Side-chain choices in a minibinder for inorganic pyrophosphatase

Our target was a bacterial inorganic pyrophosphatase, the enzyme that splits pyrophosphate into phosphate. Its sequence: MLPSARRARSPWSWRRPGTQGSTSVTSRSQDRSVDVFVEIPRGSRQKYELDKKTGRIRLDRVLFSSVHYPADYGFVMDTLAGDGDPLDALVVVEEPTFPGCVLPARPIGTLLMRDEEGEDEKILAVPSGDPRFDEVGDLRDLSKHWLREIENFFATYKELEDKRPPNISGWHGSTVAWRLIAKARARARRK

The site was a patch of strands and neighboring loops, largely hydrophobic but bordered by charges. Facing it was a three-helix minibinder of 64 residues, which began as: MSYDELAAKKLKDFYKKTFPDAGSEELKRRAKEQFQVGADYYKNNPKLLERVKEVLDLLMKELS

Modelled complex:
């Protein structure tokens, strides 16, 4: 099921294939989880980033406003997006992890947005193997307010940095999330 | 396998992939340096600081 009706008027260009794929193959556990390298723990105003040249986590900045990351934030390991960086990910956690933690996570959807640097896709996931999240498989299984908080954070967190607000296209479910992951994994393997 | 044990195994794989020419002792030094970021972040949160230390201990065993 696609994201909230609040985004229903946004142009959707993603075309869903017909009856492709085998349910027995797509239900295998290896396709239900990814590894997320956590850069920024939930609740942080400190924007940590992995410097890929040195392999070190560095503090990029403390956010300029009194806002905090709503989830653990980092990237899906072994992926490469079109901009040359790994695919971004948010993991809804009960307790924050820490910068440099690898967190096994099940994708449940994706936030699509566009900023001054172009397309910006963020995978939304929950921790794999955490019983608190066993019943969360798609966006509809998560409180809609969670999605609104995430949207609000990314719409506003750079406001005091004199940046234009991004264009948030909306949420898509786990099927679109997995297509983005597969594309990014394929790109990473070619490099 | 506990959640933190799985994380430690994934971190070992990450470190070996990121630094393929590094030996075990170099990987251990790099791991300690990186985990210090999390430890400093949680210096005033004993529960989460302990978790950082526990995952590091598991990773050190994996890198041995």
């Amino acid at each position: 099921m696609l994201p909230s009706a609040r985004r229903a008027r946004s142009p959707w260009s993603w075309r869903r294939p017909g009856t492709q794929g085998s349910t027995s193959v797509t239900s295998r556990s290896q396709d239900r989880s990814v590894d997320v390298f956590v850069e920024i723990p939930r609740g942080s105003r400190q924007k940590y980033e992995l410097d890929k040249k040195t392999g070190r986590i560095r503090l990029d900045r403390v956010l300029f406003s009194s806002v905090h990351y709503p989830a653990d934030y980092g990237f899906v390991m072994d992926t490469l997006a079109g901009d040359g960086d790994p695919l971004d990910a948010l993991v809804v956690v009960e307790e924050p992890t820490f910068p440099g933690c690898v967190l096994p996570a099940r994708p449940i959807g994706t936030l699509l947005m566009r900023d001054e640097e172009g397309e910006d896709e963020k995978i939304l996931a929950v921790p794999s193997g955490d019983p608190r999240f066993d019943e969360v498989g798609d966006l509809r299984d998560l409180s809609k307010h969670w999605l609104r908080e995430i949207e609000n954070f990314f719409a506003t967190y750079k406001e005091l940095e004199d940046k234009r607000p991004p264009n948030i296209s909306g949420w898509h479910g786990s099927t679109v999330a997995w297509r983005l992951i597969a594309k990014a994994r394929a790109r990473a393997r070619r490099k | 396998m506990s959640y933190d044990e799985l994380a430690a195994k994934k971190l070992k794989d990450f470190y070996k992939k990121t630094f393929p020419d590094a030996g075990s002792e170099e990987l251990k030094r790099r791991a300690k340096e990186q985990f210090q970021v999390g430890a400093d972040y949680y210096k005033n949160n004993p529960k989460l600081l302990e978790r950082v230390k526990e995952v590091l201990d598991l990773l050190m065993k994996e890198l041995s």

Helix 1 lay along target V102, L103 and P104 and reached F37 and M77. Helix 2 covered target Y48, R56 and P99, and helix 3 met the target loop from E95 to F98.

Nothing was measured at the bench, so all structures and effects on binding are a model's predictions. Each candidate was made from the best design so far, the working design, and compared with it.

1. We begin in helix 1 with K10Y. The lysine lay against target V102 and formed a salt bridge with target D35. The model suggested that this mutation left affinity far lower than before. It could not place the variant with confidence, so we can only infer that losing the charge pair, or fitting a bulky ring there, was costly.

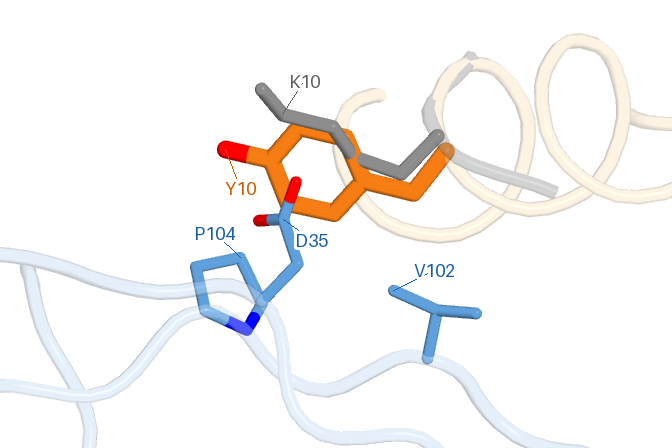
K10Y overlaid on the earlier pose, with the old side chain gray, the new one orange, and target D35, V102 and P104 blue. The close-ups each come from a single predicted structure, whose polar contacts are dashed; the text follows the consensus of the predictions, so the two can differ.

2. Next door, L11N replaced a leucine that rested on target V102. Predicted affinity after this mutation was greatly improved. The asparagine touched target C101 and V102 and hydrogen-bonded to the V102 backbone. Its amide probably satisfied a polar backbone group that leucine could only cover. L11N was carried forward.

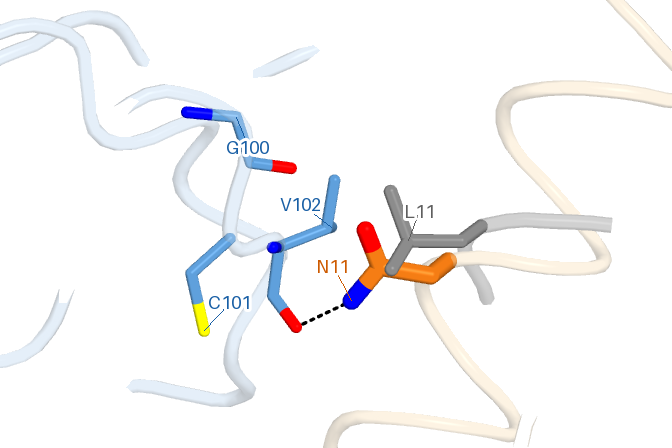
L11N beside target G100, C101 and V102.

3. In helix 3, R51S removed an arginine that hydrogen-bonded to the backbone of target P96. Introducing it was predicted to lower binding sharply. No reliable complex emerged, but serine was presumably too short to reach that loop.

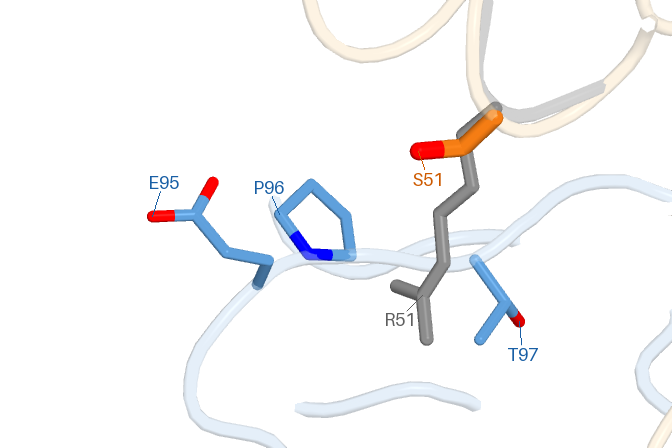
R51S overlaid on the earlier pose, near target E95, P96 and T97.

4. The binder's K17 formed a salt bridge with target D78, while its V37 sat against target Y48 and P99. Consider K17Q with V37A, a pair that greatly worsened modelled binding. The variant's placement was uncertain. Losing the charge, shrinking the hydrophobic contact, or both could have been responsible.

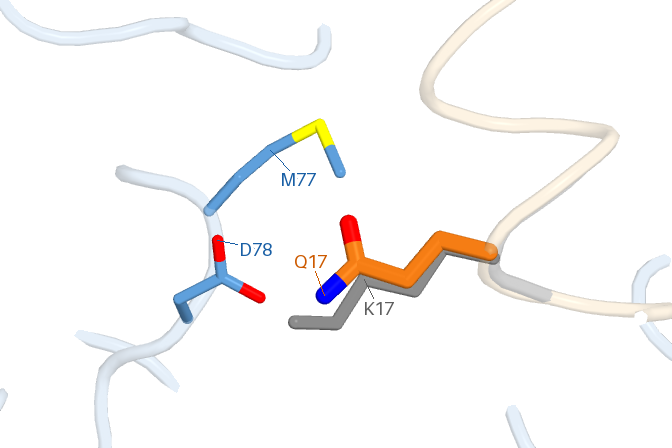
K17Q overlaid on the earlier pose, near target M77 and D78.

5. A7Y and K10M came together. The alanine grazed target C101, V102 and P104, and the lysine touched target V102 and P104 besides pairing with D35. With both in place, the binder appeared in the model to fall far short of the working design. Y7 met target C101 and L103, and M10 kept the hydrophobic contacts without the salt bridge. Binder Y3 also left target L103 and P104, losing a backbone hydrogen bond. Either disruption might explain the drop.

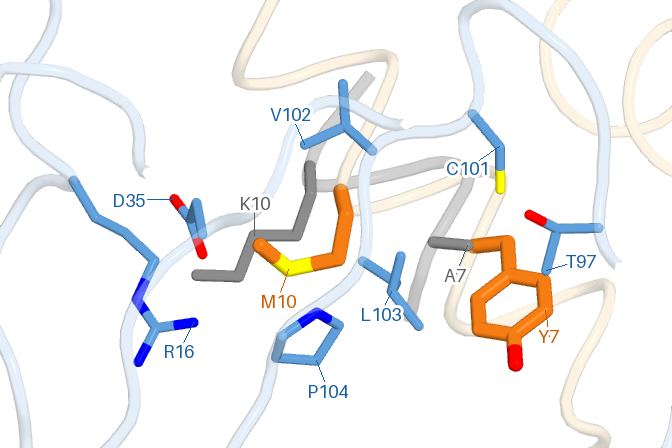
A7Y and K10M with target D35 and C101 through P104.

6. F14Q changed a helix 1 ring nestled among target F37, L50, M77 and V102. Set against the working design, the variant was predicted to bind much more weakly. Glutamine retained target M77 and V102 but lost F37 and L50, suggesting that a polar amide filled this hydrophobic patch poorly.

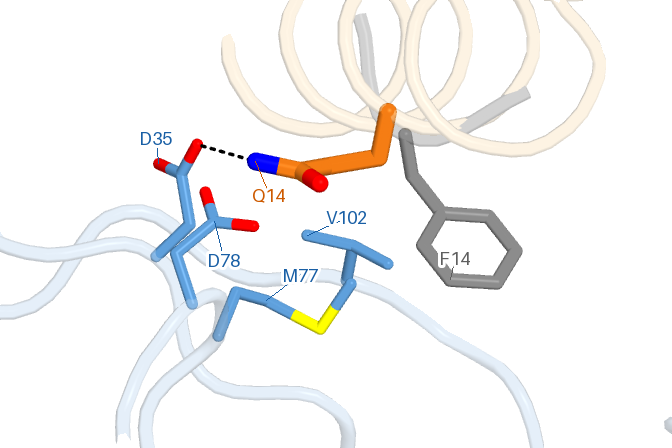
F14Q with target D35, M77, D78 and V102.

7. K17Y exchanged the lysine paired with target D78 for an aromatic residue. The model suggested that this left affinity lower than before. Tyrosine merely brushed target R15, and the missing salt bridge was the likely cost.

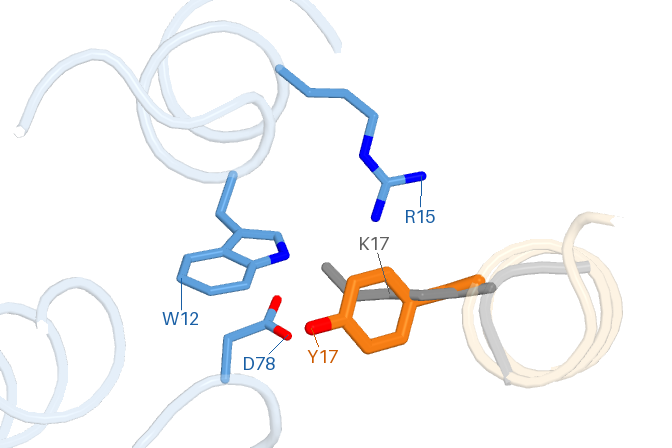
K17Y with target W12, R15 and D78.

8. This candidate combined A7I, at the alanine skimming target C101, V102 and P104, with F14Q, at the ring contacting target F37, L50, M77 and V102. Computed affinity afterward was essentially unchanged, and the working design stayed as it was. I7 reached target L103, while Q14 touched target M77 and V102 and hydrogen-bonded to D35. Since F14Q alone had fared badly, A7I apparently compensated, perhaps through added packing and a shift that gave the glutamine a partner.

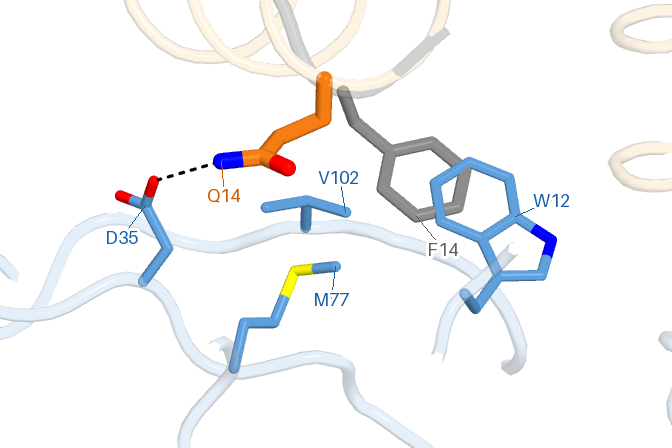
F14Q with target W12, D35, M77 and V102.

9. F14Q was then paired with V37Y, altering both the ring in the target's F37 patch and the valine against target Y48 and P99. Introducing the two was predicted to lower binding steeply, and the model found no dependable arrangement. F14Q alone had caused a large loss, so we learn only that V37Y did not rescue it.

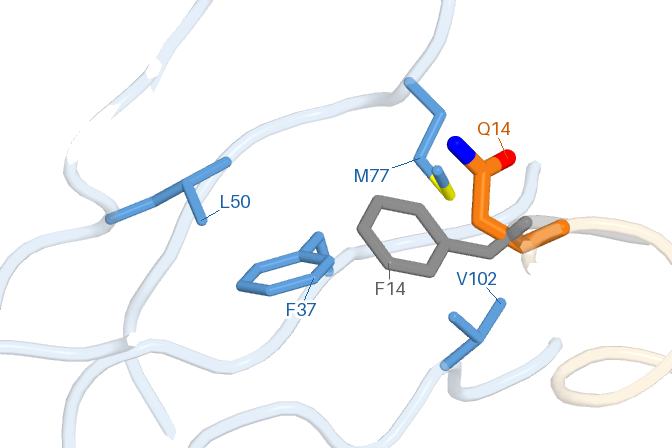
F14Q with target F37, L50, M77 and V102.

10. Binder F19, in a loop, lightly touched target T54 and G55, and V55, in helix 3, leaned on target F98. Consider F19Q with V55Y, which made computed binding much worse. Q19 grazed target G55, and Y55 reached target C101 as well as F98. Meanwhile binder N11 lost its C101 contact and its hydrogen bond to V102. The tyrosine may have intruded on the asparagine's site, though F19Q could have contributed.

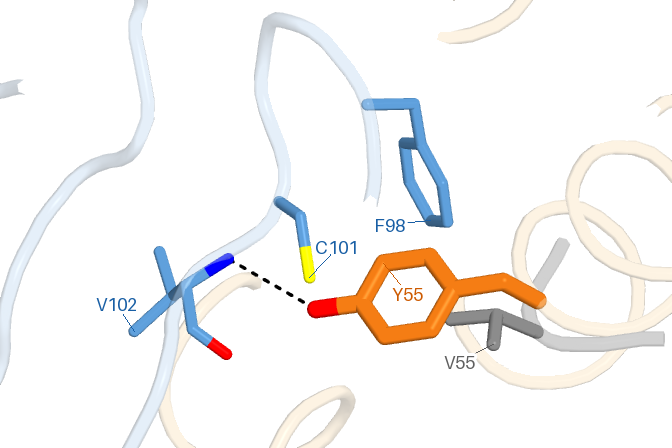
V55Y with target F98, C101 and V102.

11. F14M and Q34P replaced the ring on target F37, L50, M77 and V102 and a helix 2 glutamine against target I57. With these in place, the binder was predicted to underperform the working design by a wide margin. There was no trustworthy structure to inspect. Proline tends to disrupt helices and methionine lacks a ring's broad face, so either could have mattered.

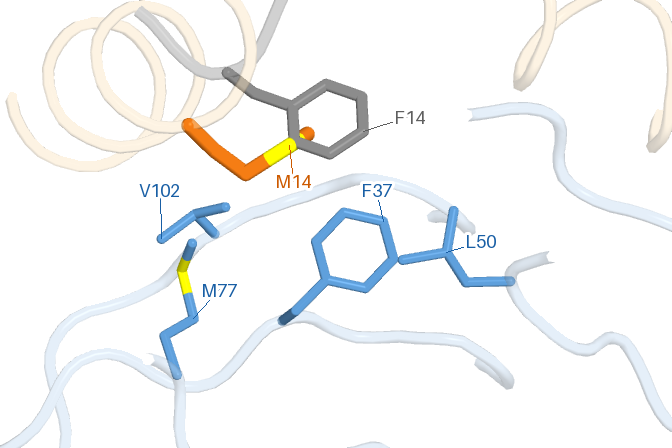
F14M with target F37, L50, M77 and V102.

12. In helix 2, F35L changed a phenylalanine resting against target F98. Compared with the working design, this variant was expected to bind more weakly. Leucine still met target F98 and added G100, so the contacts alone did not explain the loss. Perhaps two aromatic rings fitted together better.

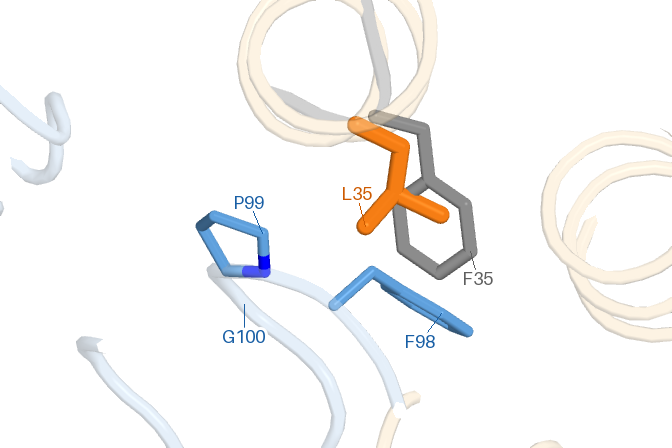
F35L with target F98, P99 and G100.

13. V55F put a ring in place of the valine on target F98. The model suggested that this left affinity far below that of the working design. F55 still touched F98, but binder K10 lost target P104 and binder F14 lost target L50. As with tyrosine here, the bulk may have disturbed the seating of helix 1.

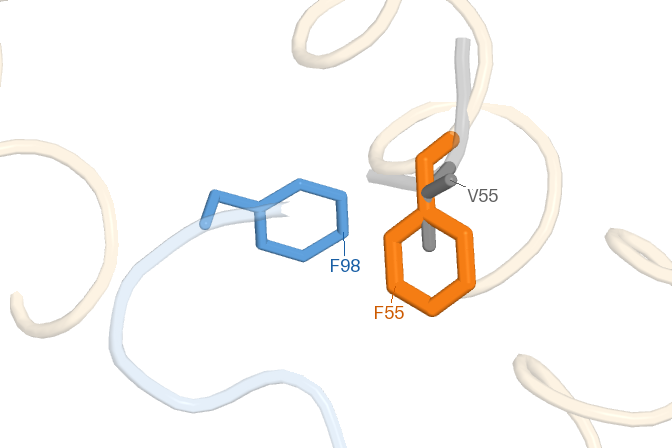
V55F beside target F98.

14. Q34T and V55I altered the glutamine on target I57 and the valine on target F98. Predicted affinity after the pair was improved. Both new residues kept those partners, and binder E33 now packed against target R56. A compact threonine or a slightly larger aliphatic side chain may have fitted more snugly, but we cannot divide the credit. Both mutations joined the working design.

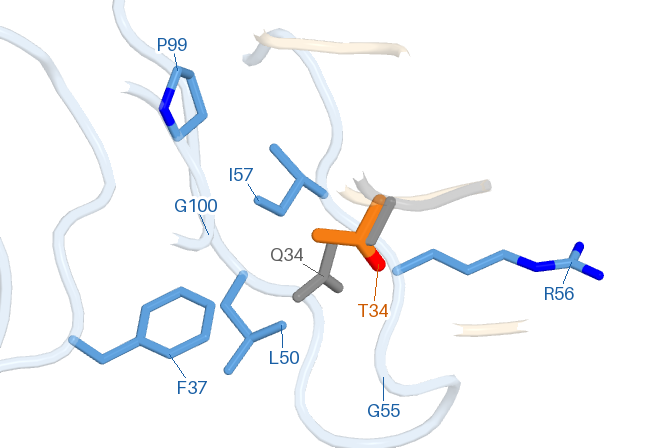
Q34T with target F37, L50, R56, I57 and P99.

15. Back in helix 1 came N11I with F14W. The asparagine by now hydrogen-bonded to the backbone at target G100 and V102, and the phenylalanine touched target F37, L50 and M77. Introducing both was predicted to lower binding greatly. Tryptophan kept the ring's partners, and isoleucine lay on target C101 and V102 without the hydrogen bonds. Their loss was a plausible cause, although the larger ring may also have hurt.

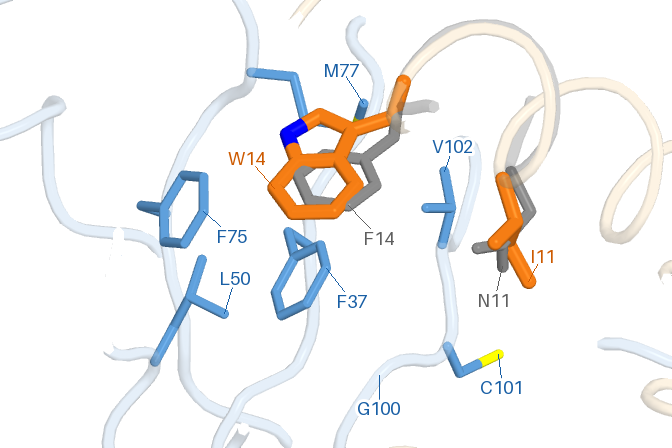
N11I and F14W with target F37, L50, M77 and G100 through V102.

16. That same asparagine, bonded to target G100 and V102, was then changed alone. Consider N11L, which severely worsened modelled binding. The variant could not be positioned reliably, but the result mirrored candidate 2 and supported the inference that this position needed a side chain able to hydrogen-bond.

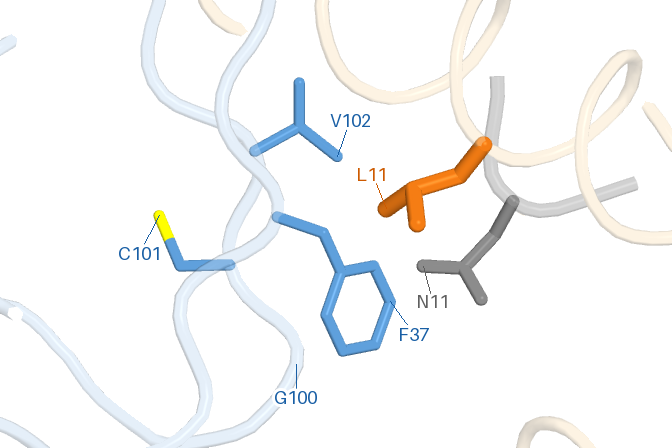
N11L with target F37, G100, C101 and V102.

17. A7K lengthened an alanine that made only glancing contact with target V102, L103 and P104. Against the working design, the variant was predicted to bind more tightly. Lysine lay along target L103 and P104, and binder Y3 gained a hydrogen bond to the backbone of target S128, although N11 lost its bond to target V102. K7 formed no salt bridge, so its hydrocarbon stem probably supplied useful packing. A7K was kept.

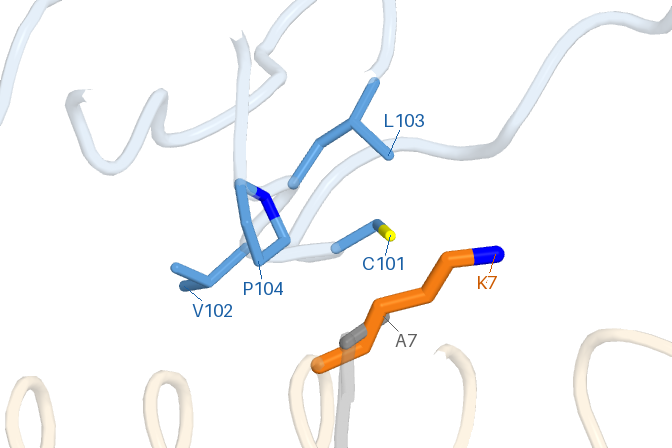
A7K with target C101, V102, L103 and P104.

The best design overall thus carried A7K, L11N, Q34T and V55I. It was predicted to bind far better than the start, with a confidently modelled interface. Its sequence: MSYDELKAKKNKDFYKKTFPDAGSEELKRRAKETFQVGADYYKNNPKLLERVKEILDLLMKELS

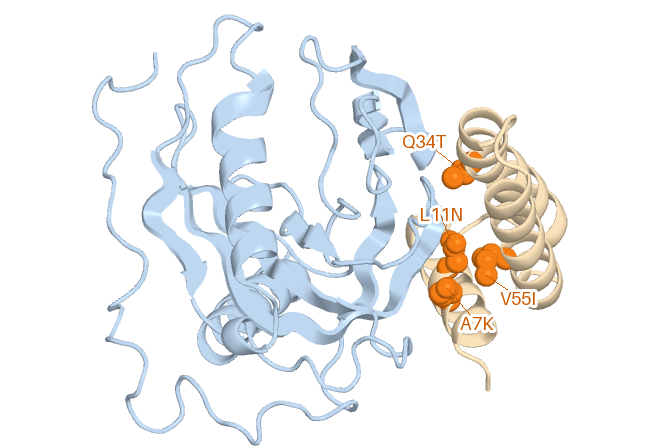
The whole final complex, with the target pale blue, the binder pale orange, and the side chains that differ from the start as orange spheres.

So what did this target want? Along helix 1, the predictions favored asparagine at binder position 11, facing the target backbone from G100 to V102, and phenylalanine at 14, against target F37, L50 and M77. They favored lysines at 10 and 17 to pair with target D35 and D78, and a side chain at 7 long enough to reach target L103 and P104, as lysine did.

On the other helices, they favored an aromatic ring at binder position 35 and a branched aliphatic residue at 55, both against target F98, with arginine retained at 51. Threonine at 34 and isoleucine at 55 were supported as a pair. Binder Y3, E33, V37, Y41, Y42 and K47 also carried the modelled interface, though none was varied alone.

The predictions argued against removing the helix 1 salt bridges, putting a purely hydrophobic residue at 11, introducing glutamine at 14 without compensation, or placing a ring at 55. Overall, they favored side chains matched in size and polarity to the surface opposite, including the target's backbone.